The target is a bacterial DUF3168 domain-containing protein.

Target sequence: MSAYQTLKTVLENILPEGWGFKGYEPIDETPDAVTLTMKVRSVTRLPAAPLGGYQVTWVLTITTDLPSRESADPTLFDDLIDFLSVLDTDPSLSWLGWSNAEKVAAGEEFERLAYDITLITTTTKEEA

Starting minibinder sequence: SEKLKPYELKIKDPKSGITFKVKFLLLEKEDGKKTVIMVNAYPEDSKPKDGIALFVDKEVESLEEAKEFVLKRAKEYLDPVLEYVKSLNQ

The two are predicted to dock like this:
Amino acid sequence: MSAYQTLKTVLENILPEGWGFKGYEPIDETPDAVTLTMKVRSVTRLPAAPLGGYQVTWVLTITTDLPSRESADPTLFDDLIDFLSVLDTDPSLSWLGWSNAEKVAAGEEFERLAYDITLITTTTKEEA
Amino acid sequence: SEKLKPYELKIKDPKSGITFKVKFLLLEKEDGKKTVIMVNAYPEDSKPKDGIALFVDKEVESLEEAKEFVLKRAKEYLDPVLEYVKSLNQ
Repeated sequence: MSAYQTLKTVLENILPEGWGFKGYEPIDETPDAVTLTMKVRSVTRLPAAPLGGYQVTWVLTITTDLPSRESADPTLFDDLIDFLSVLDTDPSLSWLGWSNAEKVAAGEEFERLAYDITLITTTTKEEA
Repeated sequence: SEKLKPYELKIKDPKSGITFKVKFLLLEKEDGKKTVIMVNAYPEDSKPKDGIALFVDKEVESLEEAKEFVLKRAKEYLDPVLEYVKSLNQ
């Protein structure tokens, strides 16, 4: 199972009830509920290990289905904080490090509010 | 539906004398098949997020087989883990 498939499986198992999940960066999709998406932002080589380790920087995007920006800000912020608490406290997730959550715009015309959460995982190229 | 279960083991590294914690994730499918999907090792005084994760796909028949695989696999990369954790502290 690849790092991508592993993270996808882990996130699917811990997703808050009623949330949608996309293991890919969607285009032209309007969510029916609060939705979490995941993508790889970058891969950085670490020179310290004999085999060469690397860090994968992931972005988890939380976006809302709310039609009004006035109601979306406080609701999405509360959803973000709840999700970050899950990342910090769930035993299945203790190996993940999050470092930043940043407000962004989502959608084809950037019409929806969203937050990008940066995750970092450190791994090596070794296989089972 | 699938069930994901976290487990934790300890390994003492005879070279360094350091005790490592080894976390692993066991995925159990509806048909009863079990797969180890992640192994994460770190010194016991460190945080799990500061360790090195290995993404694996090892089908096992029991938790005992999973533990045997995880211990064998983790022993193979303790030196890189220790070096990485030292680099975080400068």

Every structure here, and every gain, loss or tie in binding, is computed rather than measured.

## Mutant 1

Do P to T at position 48 and L to Q at position 54 make this a better binder?

No, it is predicted to be no different. The binder's loop residue 48 loses target S94, and neighboring K49 loses its backbone hydrogen bond to that serine. On the binder's fourth strand, L54 rested against target T124, whereas Q54 only grazes T123. A new backbone hydrogen bond between binder V56 and target M1 may compensate. The starting design remains the parent sequence.

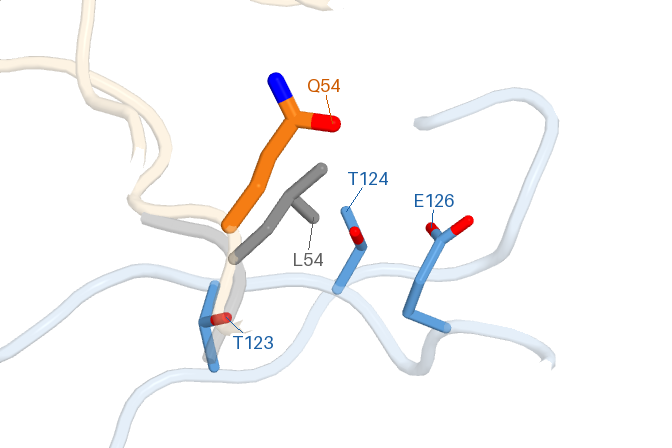
L to Q at position 54, with the old side chain gray, the new one orange, and target T123, T124 and E126 blue. The close-ups each come from a single predicted structure, whose polar contacts are dashed; the text follows the consensus of the predictions, so the two can differ.

## Mutant 2

Are L to I at position 4, L to P at position 25 and K to E at position 49 predicted to strengthen or weaken binding?

They are predicted to weaken it, and are dropped. The binder shifts: its first-strand residue 4 trades target N13 for S92, its second-strand residue 25 trades S92 for W95, and its loop residue 49 loses the backbone hydrogen bond to S94. Proline lacks a backbone amide hydrogen and fits strands poorly, making it a plausible cause.

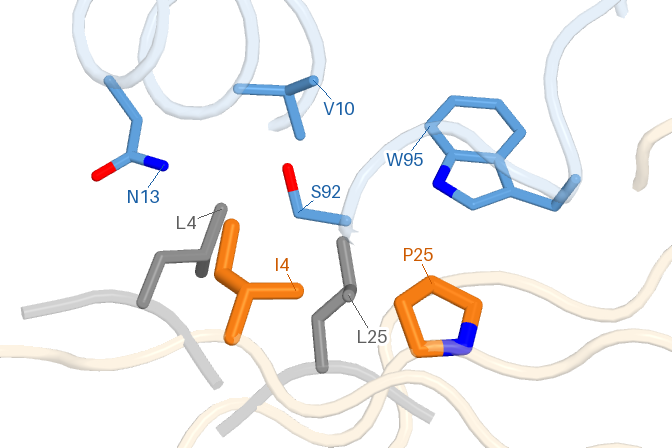
L to I at position 4 and L to P at position 25, with target V10, N13, S92 and W95.

## Mutant 3

Do P to K at position 6 and E to D at position 83 do anything to binding at all?

Yes, they weaken predicted binding, so the parent sequence stays. Binder K6, on the first strand, meets target P91 and S92 as proline did, while helix residue 83 loses a faint contact with target A48. Binder A53 also loses target W95, but other contacts form, leaving no clear explanation.

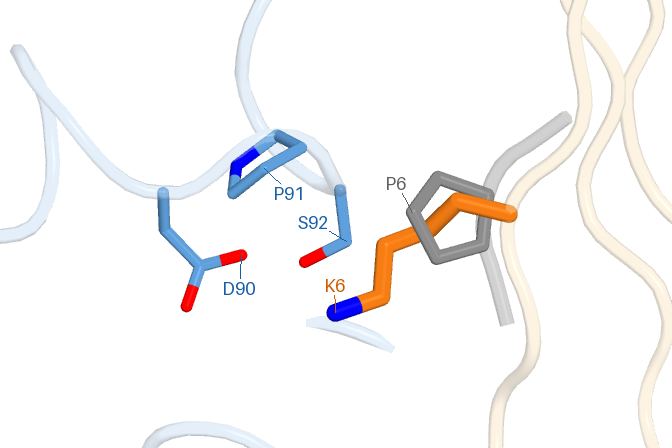
P to K at position 6, with target D90, P91 and S92.

## Mutant 4

With P to W at position 6, P to Q at position 48 and Y to Q at position 84, is the mutant a stronger binder than the parent sequence, or a weaker one?

It is predicted to be far weaker, and is discarded. No reliable bound arrangement emerges. In the parent sequence, P6 touches target P91 and S92, P48 touches S94, and helix residue Y84 lies against L46 and T122, hydrogen bonding to Q55 and T122. Crowding at position 6 or losing the ring at 84 could be responsible.

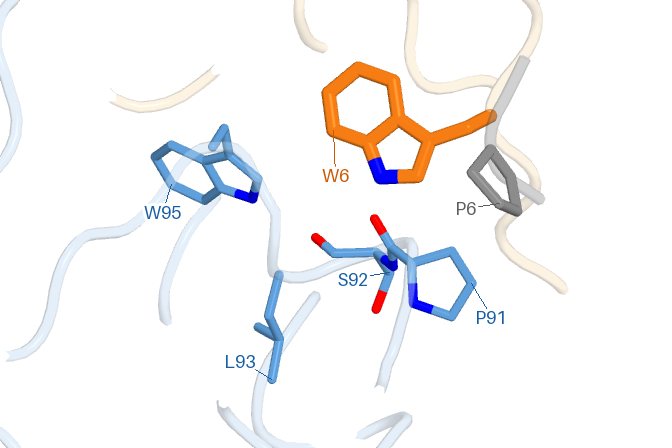
P to W at position 6, with target P91, S92, L93 and W95.

## Mutant 5

Do L to M at position 25 and I to R at position 37 improve the binder?

No, predicted binding is much worse, and neither is kept. Binder L25 touched target S92, and I37, on the third strand, touched target M1. The mutant cannot be placed with confidence. A charged arginine may suit that nonpolar methionine poorly, though the two mutations' effects cannot be separated.

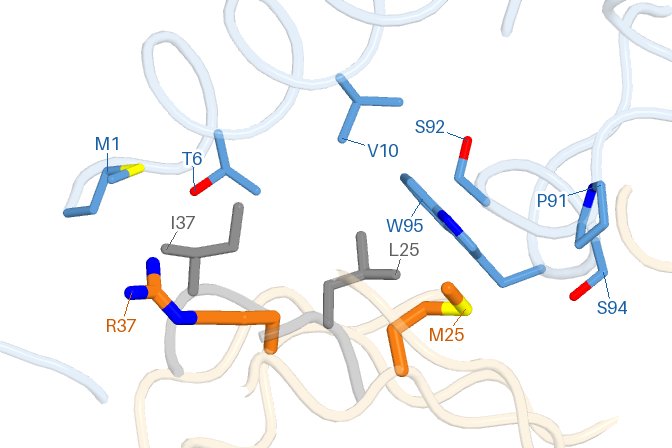
L to M at position 25 and I to R at position 37, with target residues including M1, S92 and W95.

## Mutant 6

Are A to T at position 53 and P to L at position 80 expected to strengthen or weaken binding?

They are expected to strengthen it, and this mutant becomes the parent sequence. On the binder's fourth strand, T53 keeps alanine's contact with target W95 and its backbone hydrogen bonds to T122 and T123. Helix residue L80 only brushes target P50, which proline pressed against. Elsewhere, binder I52 gains target T124, and binder V56 bonds to the backbone of target M1. Threonine favors strands and leucine favors helices, so either may steady the binder's shape.

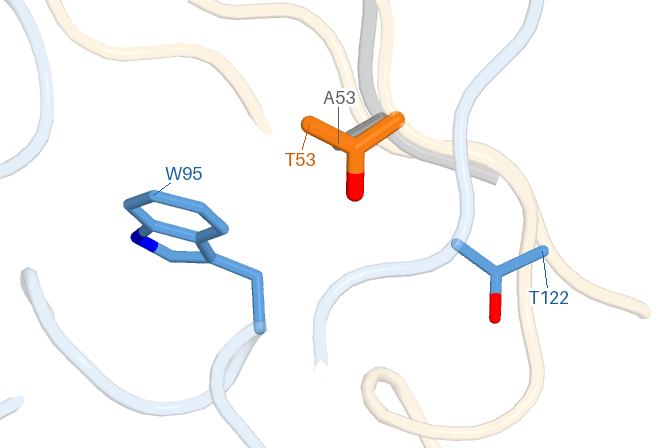
A to T at position 53, with target W95 and T122.

## Mutant 7

Do L to N at position 25 and P to L at position 48 affect binding at all?

Yes, they greatly weaken it in the prediction, and are rejected. In the parent sequence, L25 now touches target S92 and W95, and P48 touches S94. The mutant finds no convincing placement. Polar asparagine may be a poor partner for the tryptophan, and removing proline may loosen the binder's loop.

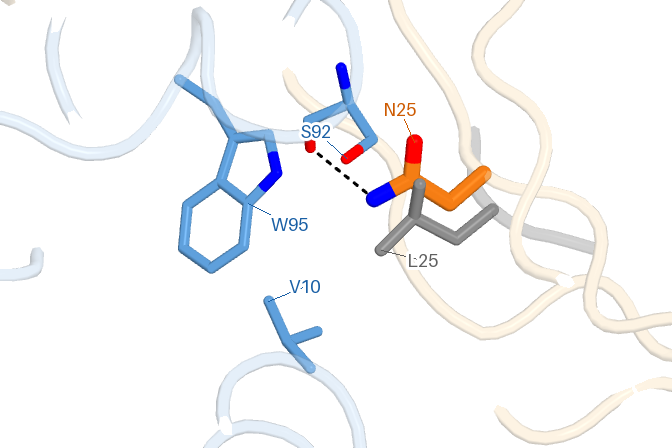
L to N at position 25, with target V10, S92 and W95.

## Mutant 8

Which better describes the mutant with L to F at position 25, F to R at position 55 and Y to L at position 84: stronger than the parent sequence, or weaker?

It is computed to be far weaker, and is set aside. Its position on the target is uncertain. Binder F55, on the fourth strand, lay among target S2, A3, T6, W95 and T123, where arginine would probably bury a charge. The binder's L25 and Y84 also made contacts, so any of the mutations may contribute.

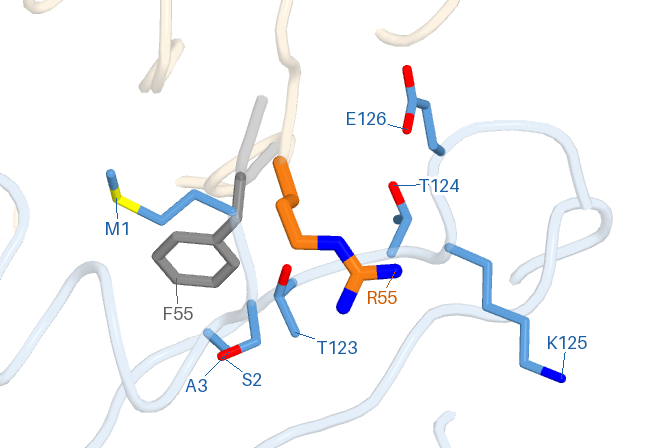
F to R at position 55, with target residues including M1, S2, A3 and T123.

## Mutant 9

Do L to P at position 80 and Y to W at position 84 make a better binder?

No, predicted binding is about the same, and the parent sequence stands. In the binder's helix, P80 touches target L51 where leucine skimmed P50. Binder W84 still covers target L46 and T122 but lacks tyrosine's hydrogen bond to T122, suggesting that the aromatic surface matters more than the hydroxyl.

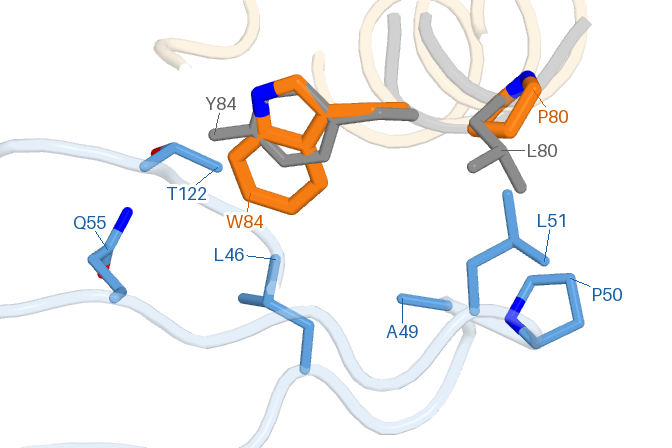
Y to W at position 84 and L to P at position 80, with target residues including L46, P50, L51 and T122.

## Mutant 10

Are L to H at position 54 and D to E at position 57 predicted to strengthen or weaken binding?

Neither; predicted binding holds steady, and they are not adopted. Binder H54 hydrogen bonds to target T124, which leucine scarcely reached. The longer loop residue E57 keeps contact with target M1 and bonds to its backbone. These bonds may merely replace bonds to water, and binder F55 meanwhile loses target T123.

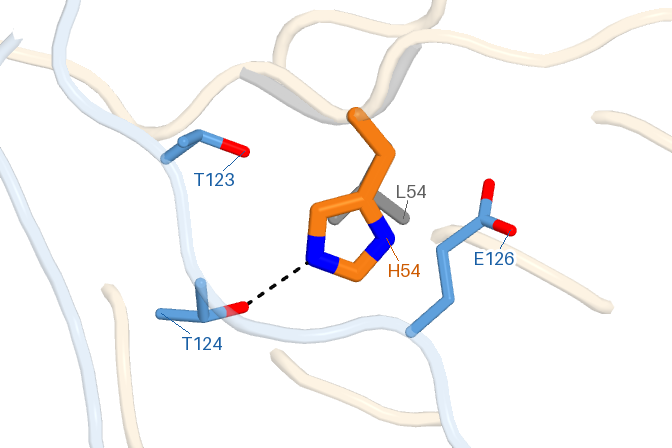
L to H at position 54, with target T123, T124 and E126.

## Mutant 11

Do E to K at position 2 and L to R at position 25 have any effect on binding?

Yes, predicted binding falls sharply, so both are dropped. No dependable complex forms in the model. The binder's loop residue E2 had no stable contact, whereas L25 sat against target S92 and W95. A long, charged side chain in leucine's place is therefore the likelier cause.

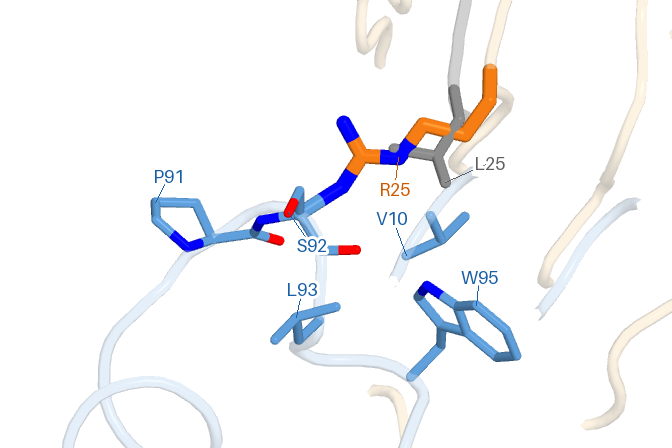
L to R at position 25, with target V10, P91, S92, L93 and W95.

## Mutant 12

Is the mutant with L to A at position 25, K to M at position 49 and T to Q at position 53 stronger or weaker than the parent sequence?

It is a weaker predicted binder, and is not kept. Binder A25 no longer reaches target S92 or W95, while M49 retains target G97. Binder Q53 keeps threonine's contacts and adds hydrogen bonds to the backbone of target T122 and T124. The lost leucine packing may outweigh those additions.

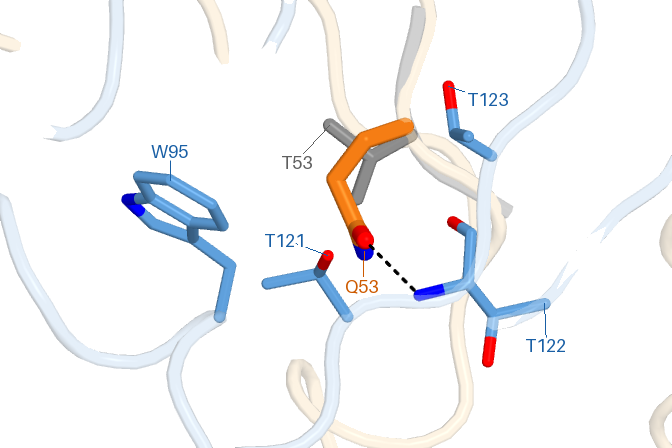
T to Q at position 53, with target W95, T121, T122 and T123.

## Mutant 13

Do L to I at position 4 and M to L at position 38 make this a better binder?

Yes, they are predicted to, and both enter the parent sequence. Binder I4 adds target T9 to leucine's contacts with V10 and N13, while third-strand L38 meets target W95 as methionine did. Binder E2 gains a backbone hydrogen bond to target N13, though some contacts lapse, including binder L25 with target W95. Both mutations preserve nonpolar character and may refine the fit.

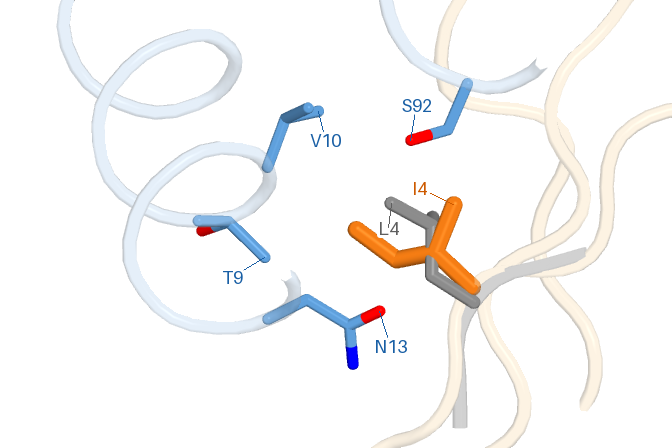
L to I at position 4, with target T9, V10, N13 and S92.

## Mutant 14

Are K to L at position 49 and T to A at position 53 expected to strengthen or weaken binding?

They are expected to weaken it, so the parent sequence stays. Binder L49 adds target L96 but loses the backbone hydrogen bond to S94. Binder A53 keeps its backbone bonds but loses target T121, and binder Y84 loses its hydrogen bond to target T122. This fits a useful role for threonine without isolating it.

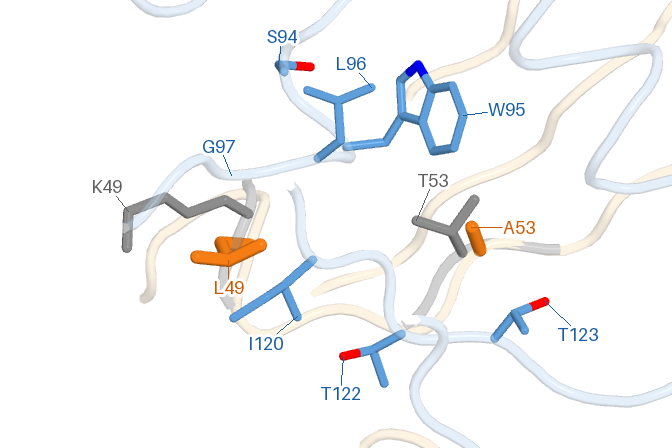
T to A at position 53 and K to L at position 49, with target residues including S94, L96, G97 and T122.

## Mutant 15

Do I to R at position 4 and L to D at position 38 give a stronger binder than the parent sequence, or a weaker one?

They give a far weaker one in the model, and are discarded. The binder sits differently. Its residue 4 leaves target T9, V10 and N13 and lies near the similarly charged R112. Its residue 38 leaves target W95 for a salt bridge with K39, beside the negative E25. The original, largely nonpolar contacts probably accommodate charge poorly.

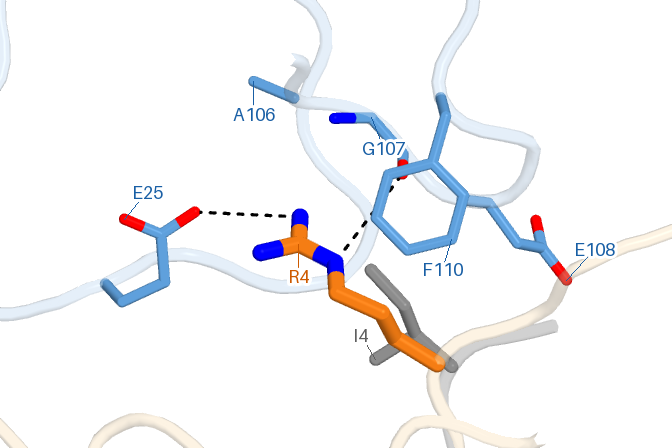
I to R at position 4, with the old binder laid onto the new pose and target E25, A106, G107, E108 and F110.

## Mutant 16

Which better describes the mutant with I to N at position 4, N to M at position 40 and T to N at position 53: stronger than the parent sequence, or weaker?

It is predicted to be much weaker, and is rejected. Binder N4 loses target T9 but hydrogen bonds to N13, and third-strand M40 keeps target W95. Binder N53 trades target T121 for W95 and adds bonds to the target's backbone. Losing branched, strand-favoring residues may hurt, but the contacts do not explain so large a fall.

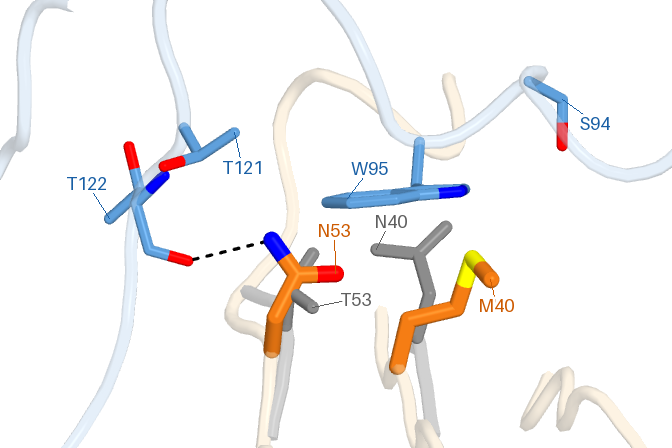
T to N at position 53 and N to M at position 40, with target S94, W95, T121 and T122.

## Mutant 17

Do E to Q at position 2 and R to K at position 73 improve the binder?

No, predicted binding is equivalent, and neither is carried forward. Binder residue 2 loses its backbone hydrogen bond to target N13. Helix residue K73 bonds to the backbone of target E127, which arginine only grazed. These peripheral changes may cancel or simply matter little.

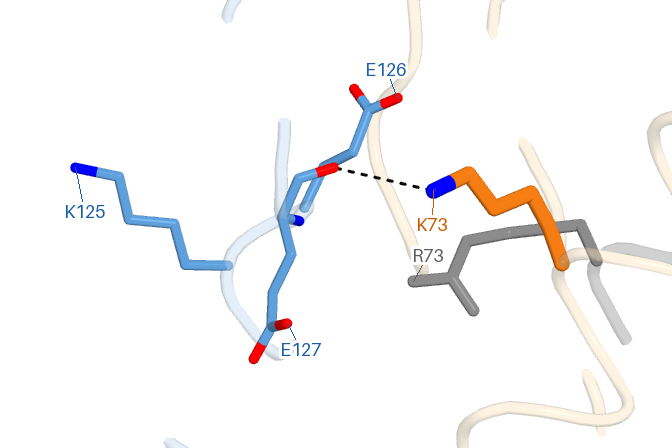
R to K at position 73, with target K125, E126 and E127.

## Mutant 18

Are P to A at position 6, I to V at position 18 and V to I at position 60 predicted to strengthen or weaken binding?

They are predicted to strengthen it, and all are kept. Binder A6 touches target P91 as proline did, while second-strand residue 18 and loop residue 60 make no lasting target contact before or after. Binder T53 regains target W95, and K49 loses its backbone bond to target S94. The contacts offer little explanation; a more regular first strand or better internal packing might contribute.

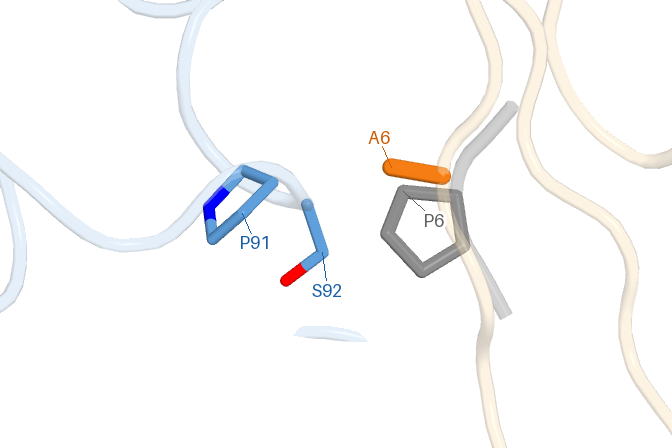
P to A at position 6, with target P91 and S92.

## What the predictions favor

Mutant 18 is the best design overall, with far better predicted binding than the start and a confidently modelled interface. It carries the new residues I4, A6, V18, L38, T53, I60 and L80.

Final sequence: SEKIKAYELKIKDPKSGVTFKVKFLLLEKEDGKKTVILVNAYPEDSKPKDGITLFVDKEIESLEEAKEFVLKRAKEYLDLVLEYVKSLNQ

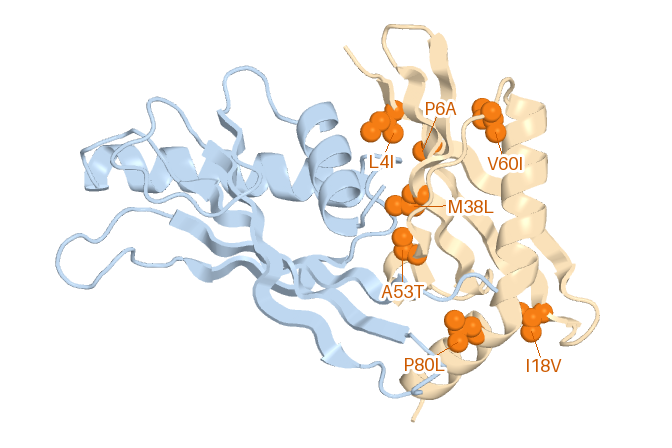
The whole final complex, with the target pale blue, the binder pale orange and side chains that differ from the start as orange spheres.

The predictions favor a binder that pairs a strand with the target's backbone at T122 and surrounds target W95 with uncharged side chains, here L38, N40, T53 and F55. Threonine appears to suit binder position 53, since mutants with glutamine or asparagine fare worse despite extra hydrogen bonds. Around this center, they favor isoleucine at binder position 4 against the target's helix, leucine at 25 beside target S92, a nonpolar residue at 37 and an aromatic ring at 84 against target L46. Small alanine is accommodated at 6.

They disfavor mutants that put charge at binder positions 4, 25, 37, 38 or 55, and every mutant that replaces L25. Added hydrogen bonds at binder positions 54, 57 and 73 bring no evident gain. Because the mutations always come in groups, each single-position preference remains an inference.